A tryptophan on a helix of the target, a tail assembly chaperone from Caudoviricetes, is the landmark of this binding site. Several heavy-chain side chains of the starting antibody Fv gather around it.

Target sequence: MKITKVSALSGKTNEMDLDITEDRLLAWQNAADDDPNRFVQHAFPDLTDDEREFLITGVTQEEWDATFPPEEEDMDEADWVGR

Starting antibody: VH: QVQLVQSGAEVKKPGSSVKVSCKASGYAFTIQWFHWVRQAPGQGLEWIGYIYLYNGEIEYNQKFKDKATITADESTNTAYMELSSLRSEDTAVYYCARSMFGKYYWGQGTLVTVSS VL: DIQMTQSPSTLSASVGDRVTITCSASSSVYSVHWYQQKPGKAPKLLIYTTSKLMSGVPARFSGSGSGTEFTLTISSLQPDDFATYYCHQYHNGRMTFGQGTKVEVK

A model of the two together, with the target as the first chain:
């Protein structure tokens, strides 16, 4: 389903298409304080780190990397990664 | 540019406690996952727990649930781990690590020596 | 907890050798991370999410695998690569490490 959230980093509205059902999303959002599934990593172990972070903060990896660019030594990685 | 600077080495007596600090610079402190990991001399890495300040989430390895207490101070961008009831088996280097999007960055480590 | 078992525990190799380290999980995991550690230093992340290289890591390092079986490969071992390597998994909020593989001079 498509999920829309305001980013905790930029304040911009971001959208991500996640392979989850609305029922799973609501179950996580409504989890009791003593339910281990209140934590995103327990509720959605099948999602990536990027997808789980989006559900919490609305921050994307692209947005994060643009705000906190790699150090100068990372130029060697960028040079060969694009090959 | 992420830098994690940990507090200095500690020598402690059995039964005492120690609080290790991990200061982060240059990044949004509350939007990062902070882990604590230990390494006993000549041994592998052992996860203790994490804190995520954005939603107040803290989780411990069950082995360390009664040993370690993880906290943080947003005003100083510092994560803390307190170890209680120290024993000689708790002698190790204690690392903090922060993660975001599967990438892990580690502090320099803090040697805690518990002499019997 | 998911146990991570590395093979071999110690590996003797020469510069130029192809080195392969295996990490086996006791049950299926989403992904594995690989670290290099030298004596007296913190672990350094090489590969995250099974196959993605960290910034500045040489192309001779690669990772692959899925489910319960994962590998780290060094295509042509260099002098700087003699170190201990750890695999690491994160699943259901829990983090576990393999016991380590020491790569030493033959």
């Amino acid at each position: 389903m498509k999920i829309t959230k305001v980013s905790a980093l930029s304040g911009k509205t971001n959208e991500m298409d996640l392979d989850i059902t609305e029922d799973r999303l609501l179950a996580w959002q409504n989890a009791a304080d003593d339910d281990p599934n209140r934590f995103v990593q327990h509720a959605f172990p099948d999602l990536t780190d990027d997808e789980r972070e989006f559900l919490i903060t609305g921050v994307t990896q692209e947005e994060w990397d643009a705000t906190f660019p790699p150090e100068e030594e990372d130029m060697d990685e960028a040079d060969w990664v694009g090959r | 540019q992420v830098q994690l600077v940990q507090s200095g080495a500690e020598v402690k007596k059995p039964g005492s406690s120690v609080k290790v600090s991990c200061k982060a610079s240059g990044y949004a402190f509350t939007i990062q996952w902070f882990h604590w990991v230990r390494q006993a001399p000549g041994q592998g890495l052992e996860w203790i727990g994490y804190i995520y300040l954005y939603n107040g989430e803290i989780e411990y390895n069950q082995k360390f649930k009664d040993k370690a207490t993880i906290t943080a101070d947003e005003s100083t961008n510092t994560a803390y781990m307190e170890l209680s009831s120290l024993r000689s088996e708790d002698t190790a280097v204690y690392y903090c690590a922060r993660s975001m999007f599967g990438k892990y960055y580690w502090g320099q480590g803090t040697l805690v020596t518990v002499s019997s | 907890d998911i146990q991570m078992t590395q093979s071999p525990s110690t590996l003797s190799a020469s510069v130029g050798d192809r080195v392969t380290i295996t990490c086996s999980a006791s049950s299926s995991v989403y992904s594995v991370h690989w670290y290099q550690q030298k004596p007296g230093k913190a672990p350094k992340l090489l590969i995250y999410t099974t196959s993605k290289l960290m910034s500045g890591v040489p192309a001779r390092f690669s990772g692959s695998g899925s489910g319960t079986e994962f590998t780290l490969t060094i295509s042509s071992l260099q002098p700087d690569d003699f170190a201990t390597y750890y695999c690491h998994q994160y699943h259901n909020g829990r983090m576990t490490f393999g016991q380590g593989t020491k790569v030493e001079v033959k």

Nothing here is measured: every structure and every effect on binding is a model's prediction. Antibody residues are marked heavy or light and numbered sequentially along each chain, while unmarked residues belong to the target. Each variant is built on and compared with the template, the best design so far.

## Heavy 55 and light 54

Heavy Asn55 only grazes the target's Ile56, and light Met54 has no lasting contact. What does heavy Asn55Gly + light Met54Asn do?

It is predicted to weaken binding greatly, and no reliable complex emerges. Glycine may loosen the heavy-chain loop, but the sparse contacts don't explain the loss.

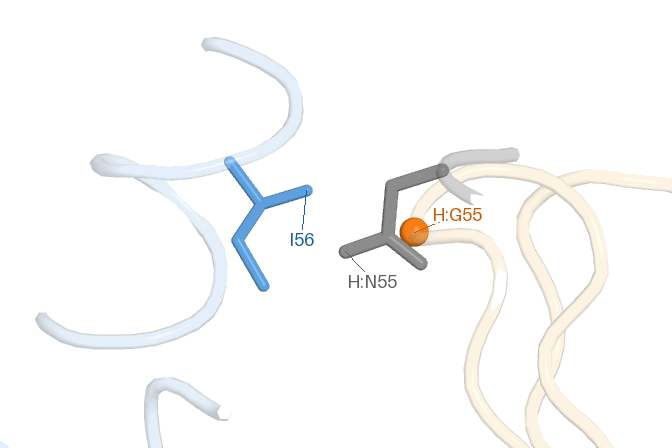
Heavy Asn55Gly near Ile56, with the old side chain gray, the new residue orange and the target blue. Here and below, any dashes link polar atoms that lie close in one sampled model; the description keeps to bonds found in a majority of the models.

## Heavy 31 and 100

Heavy Ile31 rests against Ala8, Leu9 and Trp64, and heavy Met100 against Glu53 and Trp64. How does heavy Ile31Leu + heavy Met100Lys fare?

The pair is predicted to strengthen binding and enters the template. The leucine keeps Leu9 and Trp64, while the lysine preserves methionine's packing and adds a salt bridge to Glu53. That charge pairing is a plausible source of the gain, though neither replacement is tested alone.

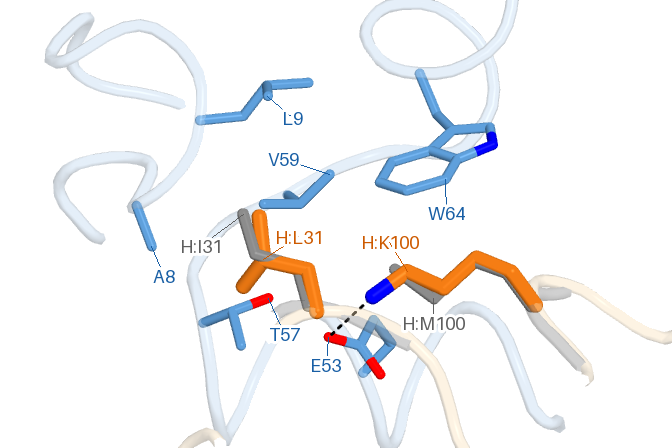
Heavy Ile31Leu + heavy Met100Lys among target Ala8, Leu9, Glu53 and Trp64.

## Heavy 103 and light 92

Heavy Lys103 has no consistent partner, while light Asn92 hydrogen-bonds to His42. What follows from heavy Lys103Arg + light Asn92Thr?

Binding is predicted to strengthen, and both replacements are kept. The arginine forms a salt bridge with Asp65, and the threonine merely brushes Gln41 and Pro45. The antibody also shifts, bringing light His91 against Arg52, so the benefit could come from the bridge or the new seating.

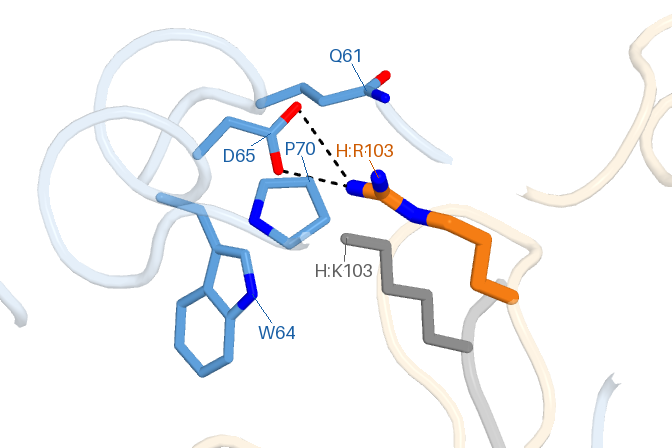
Heavy Lys103Arg near target Gln61, Trp64 and Asp65.

## Heavy 57, light 90 and 91

Heavy Glu57 touches Phe39, and light Tyr90 hydrogen-bonds to Gln41. Light His91 bonds to Arg52 and the backbone of Pro45 and Leu47, and leans on Thr48. What about heavy Glu57Asp + light Tyr90Asp + light His91Ser?

This variant is predicted to strengthen binding and becomes the template. Heavy Asp57 keeps Phe39, light Ser91 keeps a backbone bond to Arg52, and light Asp90 sits near the similarly charged Asp49. Those contacts hardly explain a gain. Smaller side chains may let the antibody settle better: it moves, and heavy Asn55 now meets Ile56, heavy Glu59 meets His42, and light Thr92 meets Pro45.

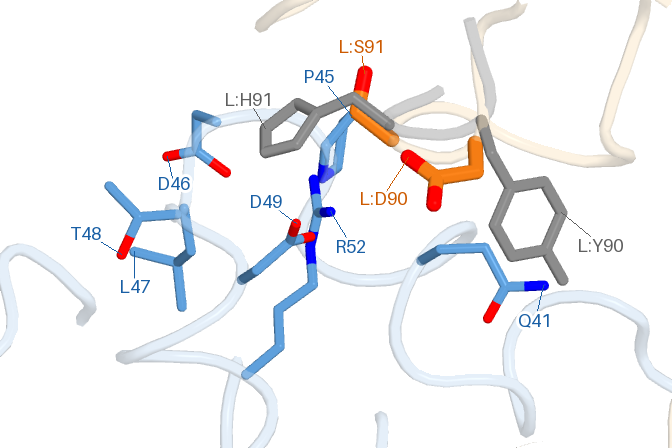
Light Tyr90Asp + light His91Ser near target Gln41, Pro45, Asp49 and Arg52.

## Heavy 52 and 58

Heavy Tyr52 hydrogen-bonds to Glu53 and covers Ile56 and Thr57, while heavy Ile58 skims Arg38 and Phe39. Where does heavy Tyr52Trp + heavy Ile58Met lead?

The model predicts much weaker binding. The tryptophan retains the packing but loses the Glu53 bond, and the methionine stays peripheral. Heavy Trp33 also loses its hold on Glu53 and Ile56, suggesting that the larger ring disturbs its neighbor.

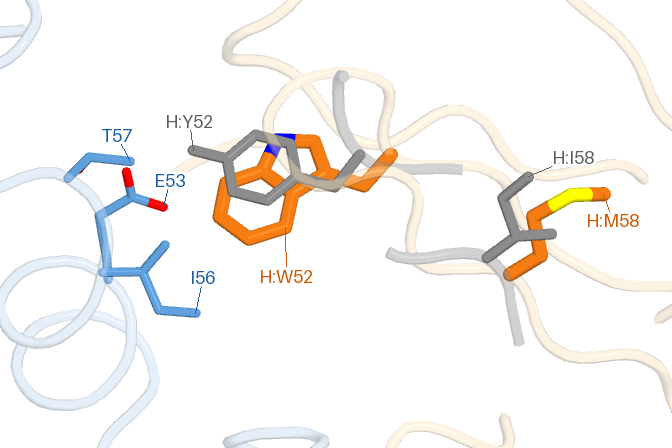
Heavy Tyr52Trp + heavy Ile58Met with target Glu53, Ile56 and Thr57.

## Heavy 100 and light 91

Heavy Lys100 pairs with Glu53 and lies against Trp64, and the backbone of light Ser91 bonds to Arg52. What happens with heavy Lys100Ala + light Ser91His?

Together they are predicted to weaken binding sharply. The antibody shifts, with the alanine touching only Trp64 and the histidine adding a bond to the Pro45 backbone. The missing salt bridge is the likelier cause, since earlier templates accommodate this histidine.

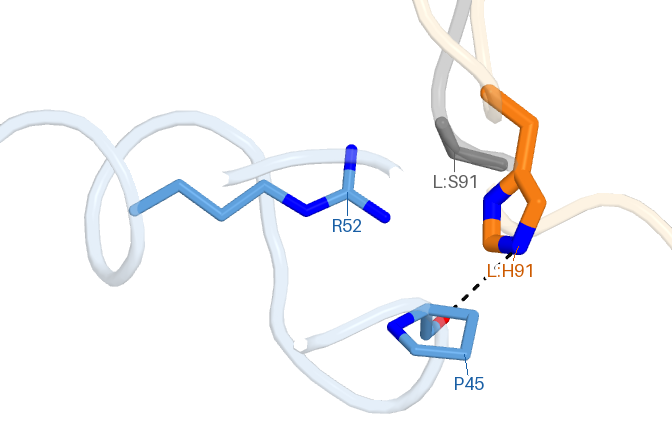
Light Ser91His beside target Pro45 and Arg52.

## Heavy 32 and 52, light 55

Heavy Gln32 contacts Trp64, heavy Tyr52 engages Glu53, Ile56 and Thr57, and light Ser55 touches Asp74. How does heavy Gln32Val + heavy Tyr52Leu + light Ser55Arg compare?

Predicted binding is far weaker. The valine still meets Trp64 and the arginine gains a salt bridge to Glu71, but the leucine holds only Ile56. Losing tyrosine's ring and hydroxyl probably outweighs the added charge pair.

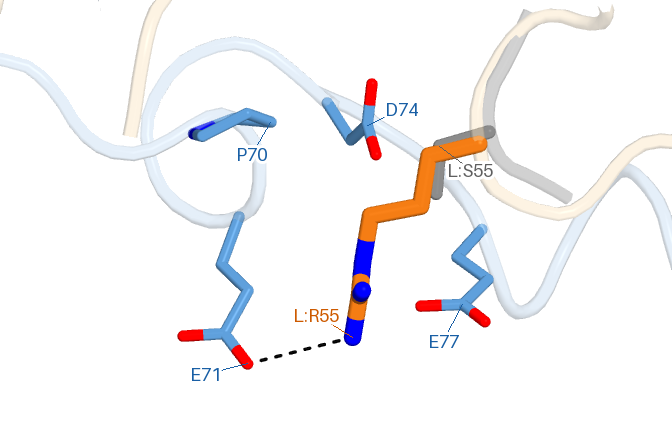
Light Ser55Arg near target Pro70, Glu71 and Asp74.

## Heavy 33 and 101

Heavy Trp33 bonds to Glu53 and rests on Ile56. Heavy Phe101 nestles among Asp50, Glu53, Val59, Thr60, Gln61 and Trp64. What is the effect of heavy Trp33Leu + heavy Phe101Tyr?

The combination is predicted to weaken binding substantially. The leucine loses regular contact, the tyrosine hydrogen-bonds to the Val59 backbone, and the antibody moves. Either removing a Glu53 partner or crowding a snug pocket with a hydroxyl could be responsible.

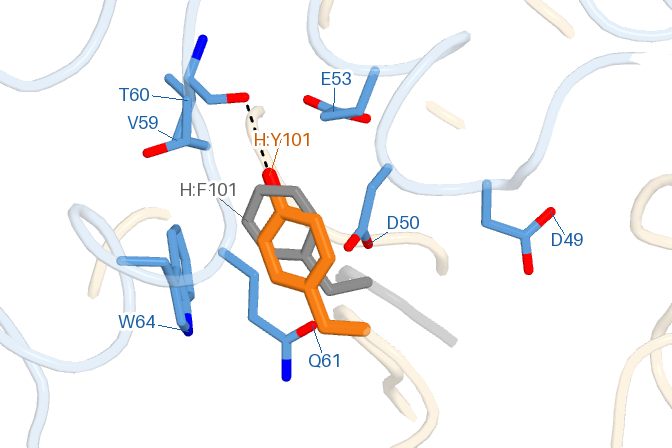
Heavy Phe101Tyr among target Asp50, Glu53, Val59 and Trp64.

## Heavy 58 and 100

Heavy Ile58 lies at the edge of Arg38 and Phe39, while heavy Lys100 spans Glu53 and Trp64. What comes of heavy Ile58Tyr + heavy Lys100Met?

A large weakening of binding is predicted. The tyrosine scarcely reaches Phe39, and the methionine keeps lysine's packing without its salt bridge. Alongside the alanine variant, this suggests that positive charge matters at heavy 100.

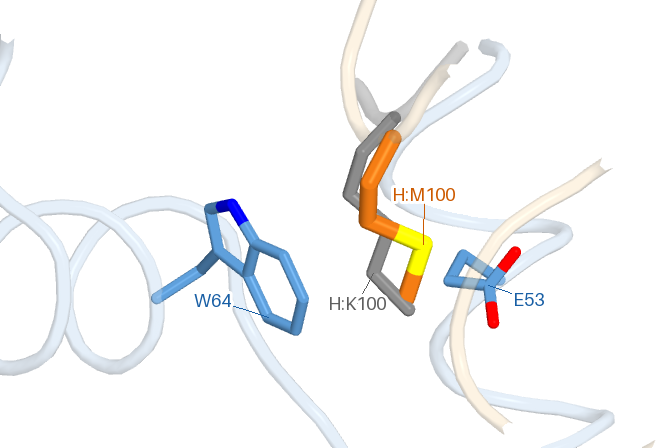
Heavy Lys100Met beside target Glu53 and Trp64.

## Heavy 101 and 103

Heavy Phe101 fills the pocket beside Trp64, and heavy Arg103 pairs with Asp65. How does the complex respond to heavy Phe101Gln + heavy Arg103Val?

Binding is predicted to weaken severely, and the model cannot place the antibody with confidence. There are no new contacts to interpret, but giving up both an aromatic ring and a salt bridge plausibly removes too much anchoring.

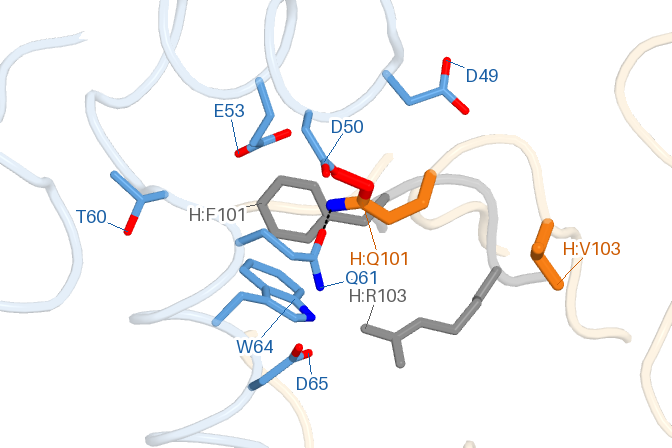
Heavy Phe101Gln + heavy Arg103Val with target Asp50, Glu53, Trp64 and Asp65.

## Heavy 27 and light 30

Heavy Tyr27 lies against Trp64 and Phe68, and light Tyr30 against Thr48. What does heavy Tyr27Phe + light Tyr30Thr bring?

Predicted binding is about the same, so the template stays. The phenylalanine keeps Phe68, while the threonine keeps Thr48 and bonds to the Pro45 backbone. Neither tyrosine seems essential, although opposing effects could cancel.

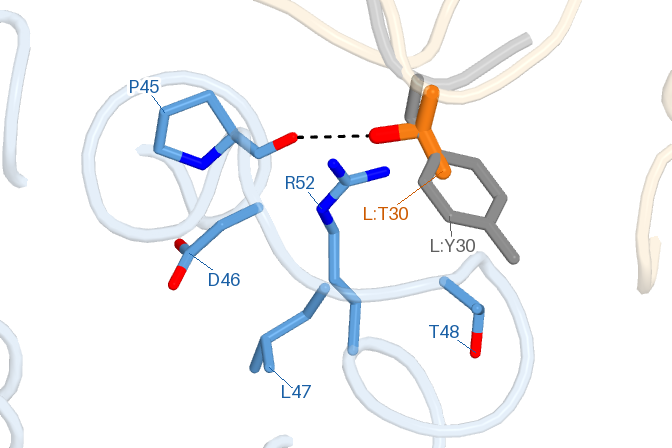
Light Tyr30Thr near target Pro45 and Thr48.

## Heavy 27, light 90 and 93

Heavy Tyr27 meets Trp64 and Phe68, light Asp90 sits near Asp49, and light Gly93 shares a backbone hydrogen bond with Gln41. What about heavy Tyr27Asn + light Asp90Glu + light Gly93Ser?

The trio is predicted to weaken binding. The asparagine retains only Phe68, the glutamate adds a backbone bond to Arg52 but remains near Asp49, and the serine bonds to His42 instead of Gln41. Reduced aromatic packing or a reshaped light-chain loop may account for the cost.

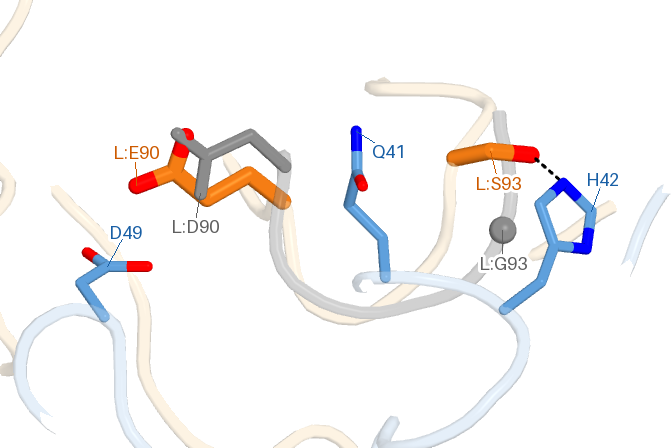
Light Asp90Glu + light Gly93Ser near target Gln41, His42 and Asp49.

## Heavy 32, 50 and 101

Heavy Gln32 touches Trp64, heavy Tyr50 bonds to Gln41, and heavy Phe101 occupies its pocket. How does heavy Gln32Val + heavy Tyr50Thr + heavy Phe101His turn out?

It is predicted to weaken binding considerably. The valine keeps Trp64, the threonine loses Gln41, and the histidine bonds to Asp50 but gives up Val59. A smaller, more polar ring may fill the pocket poorly, though the lost Gln41 bond could also matter.

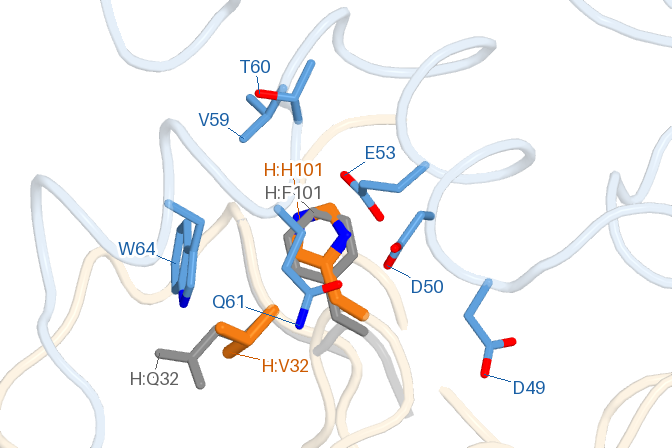
Heavy Gln32Val + heavy Phe101His with target Asp50, Val59 and Trp64.

## Heavy 52 and light 91

Heavy Tyr52 bonds to Glu53 beside Ile56 and Thr57, and light Ser91 bonds through its backbone to Arg52. What does heavy Tyr52Lys + light Ser91Asp do?

Modelled binding weakens steeply. Neither new charge finds a partner: the antibody shifts, the lysine just grazes Gln41, and the aspartate has no stable contact. Heavy Trp33 also loses Glu53 and Ile56, so this patch appears to depend on shape as well as charge.

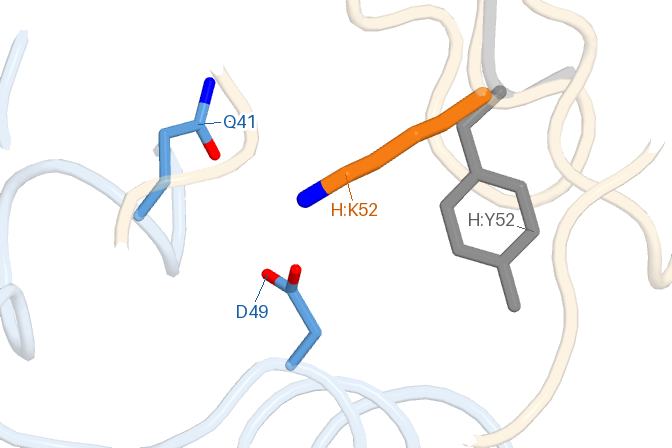
Heavy Tyr52Lys near target Gln41 and Asp49, with the old antibody overlaid on the new pose.

## Heavy 31, 101 and 103

Heavy Leu31 contacts Ala8, Leu9 and Trp64, heavy Phe101 sits in its pocket, and heavy Arg103 bridges to Asp65. What results from heavy Leu31Ile + heavy Phe101His + heavy Arg103Lys?

These replacements are predicted to weaken binding greatly. The isoleucine trades Ala8 for Thr57, the lysine keeps the Asp65 bridge, and the histidine bonds to Asp50 and the Thr60 backbone while losing Val59. Histidine is the natural suspect, but the other two replacements each undo part of an earlier favorable pair.

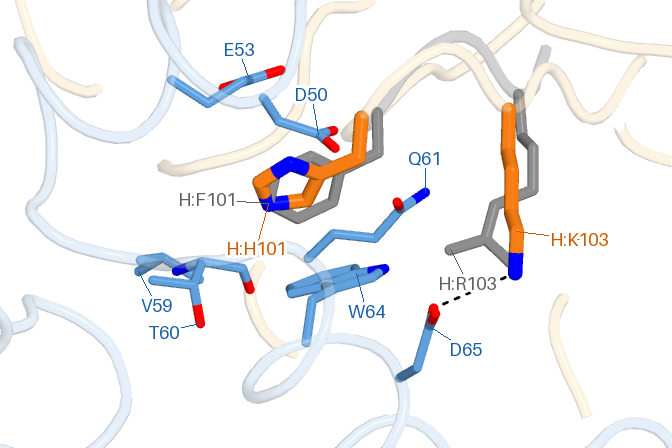
Heavy Phe101His + heavy Arg103Lys among target Asp50, Val59, Thr60 and Asp65.

## What the target wants

The best design is the fourth variant, carrying heavy Ile31Leu + Glu57Asp + Met100Lys + Lys103Arg and light Tyr90Asp + His91Ser + Asn92Thr. It is predicted to bind far more strongly than the start, with a confidently modelled interface.

Final sequence: VH: QVQLVQSGAEVKKPGSSVKVSCKASGYAFTLQWFHWVRQAPGQGLEWIGYIYLYNGDIEYNQKFKDKATITADESTNTAYMELSSLRSEDTAVYYCARSKFGRYYWGQGTLVTVSS VL: DIQMTQSPSTLSASVGDRVTITCSASSSVYSVHWYQQKPGKAPKLLIYTTSKLMSGVPARFSGSGSGTEFTLTISSLQPDDFATYYCHQDSTGRMTFGQGTKVEVK

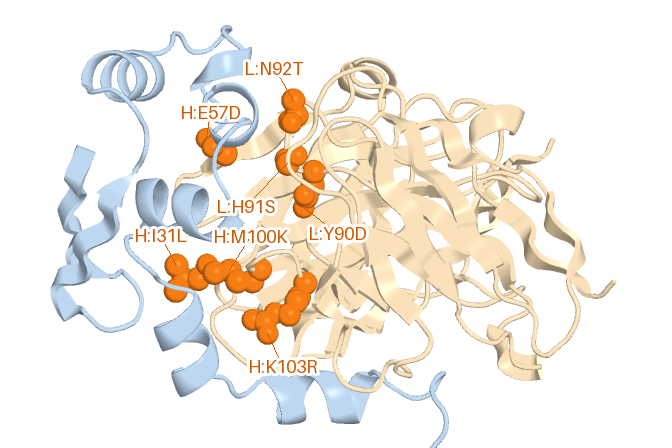
The final complex, with the target pale blue, the antibody pale orange and side chains that differ from the start as orange spheres.

Because replacements always come in groups, the preferences of single positions remain inferences. The predictions favor an interface carried by the heavy chain, with Phe101 of that chain filling the pocket beside the target's Trp64 and an aliphatic residue at heavy 31 nearby. They favor surrounding Glu53 with a positive charge, heavy Lys100, and two aromatic hydrogen-bond donors, heavy Trp33 and heavy Tyr52, which also cover Ile56. A basic residue at heavy 103 suits Asp65, and compact side chains appear to suit light 90 to 92.

Heavy 27 and light 30 allow some variation. What the predictions advise against is neutralizing heavy 100, making heavy 101 more polar, or exchanging the aromatics beside Glu53, even when a variant gains a hydrogen bond or salt bridge in return.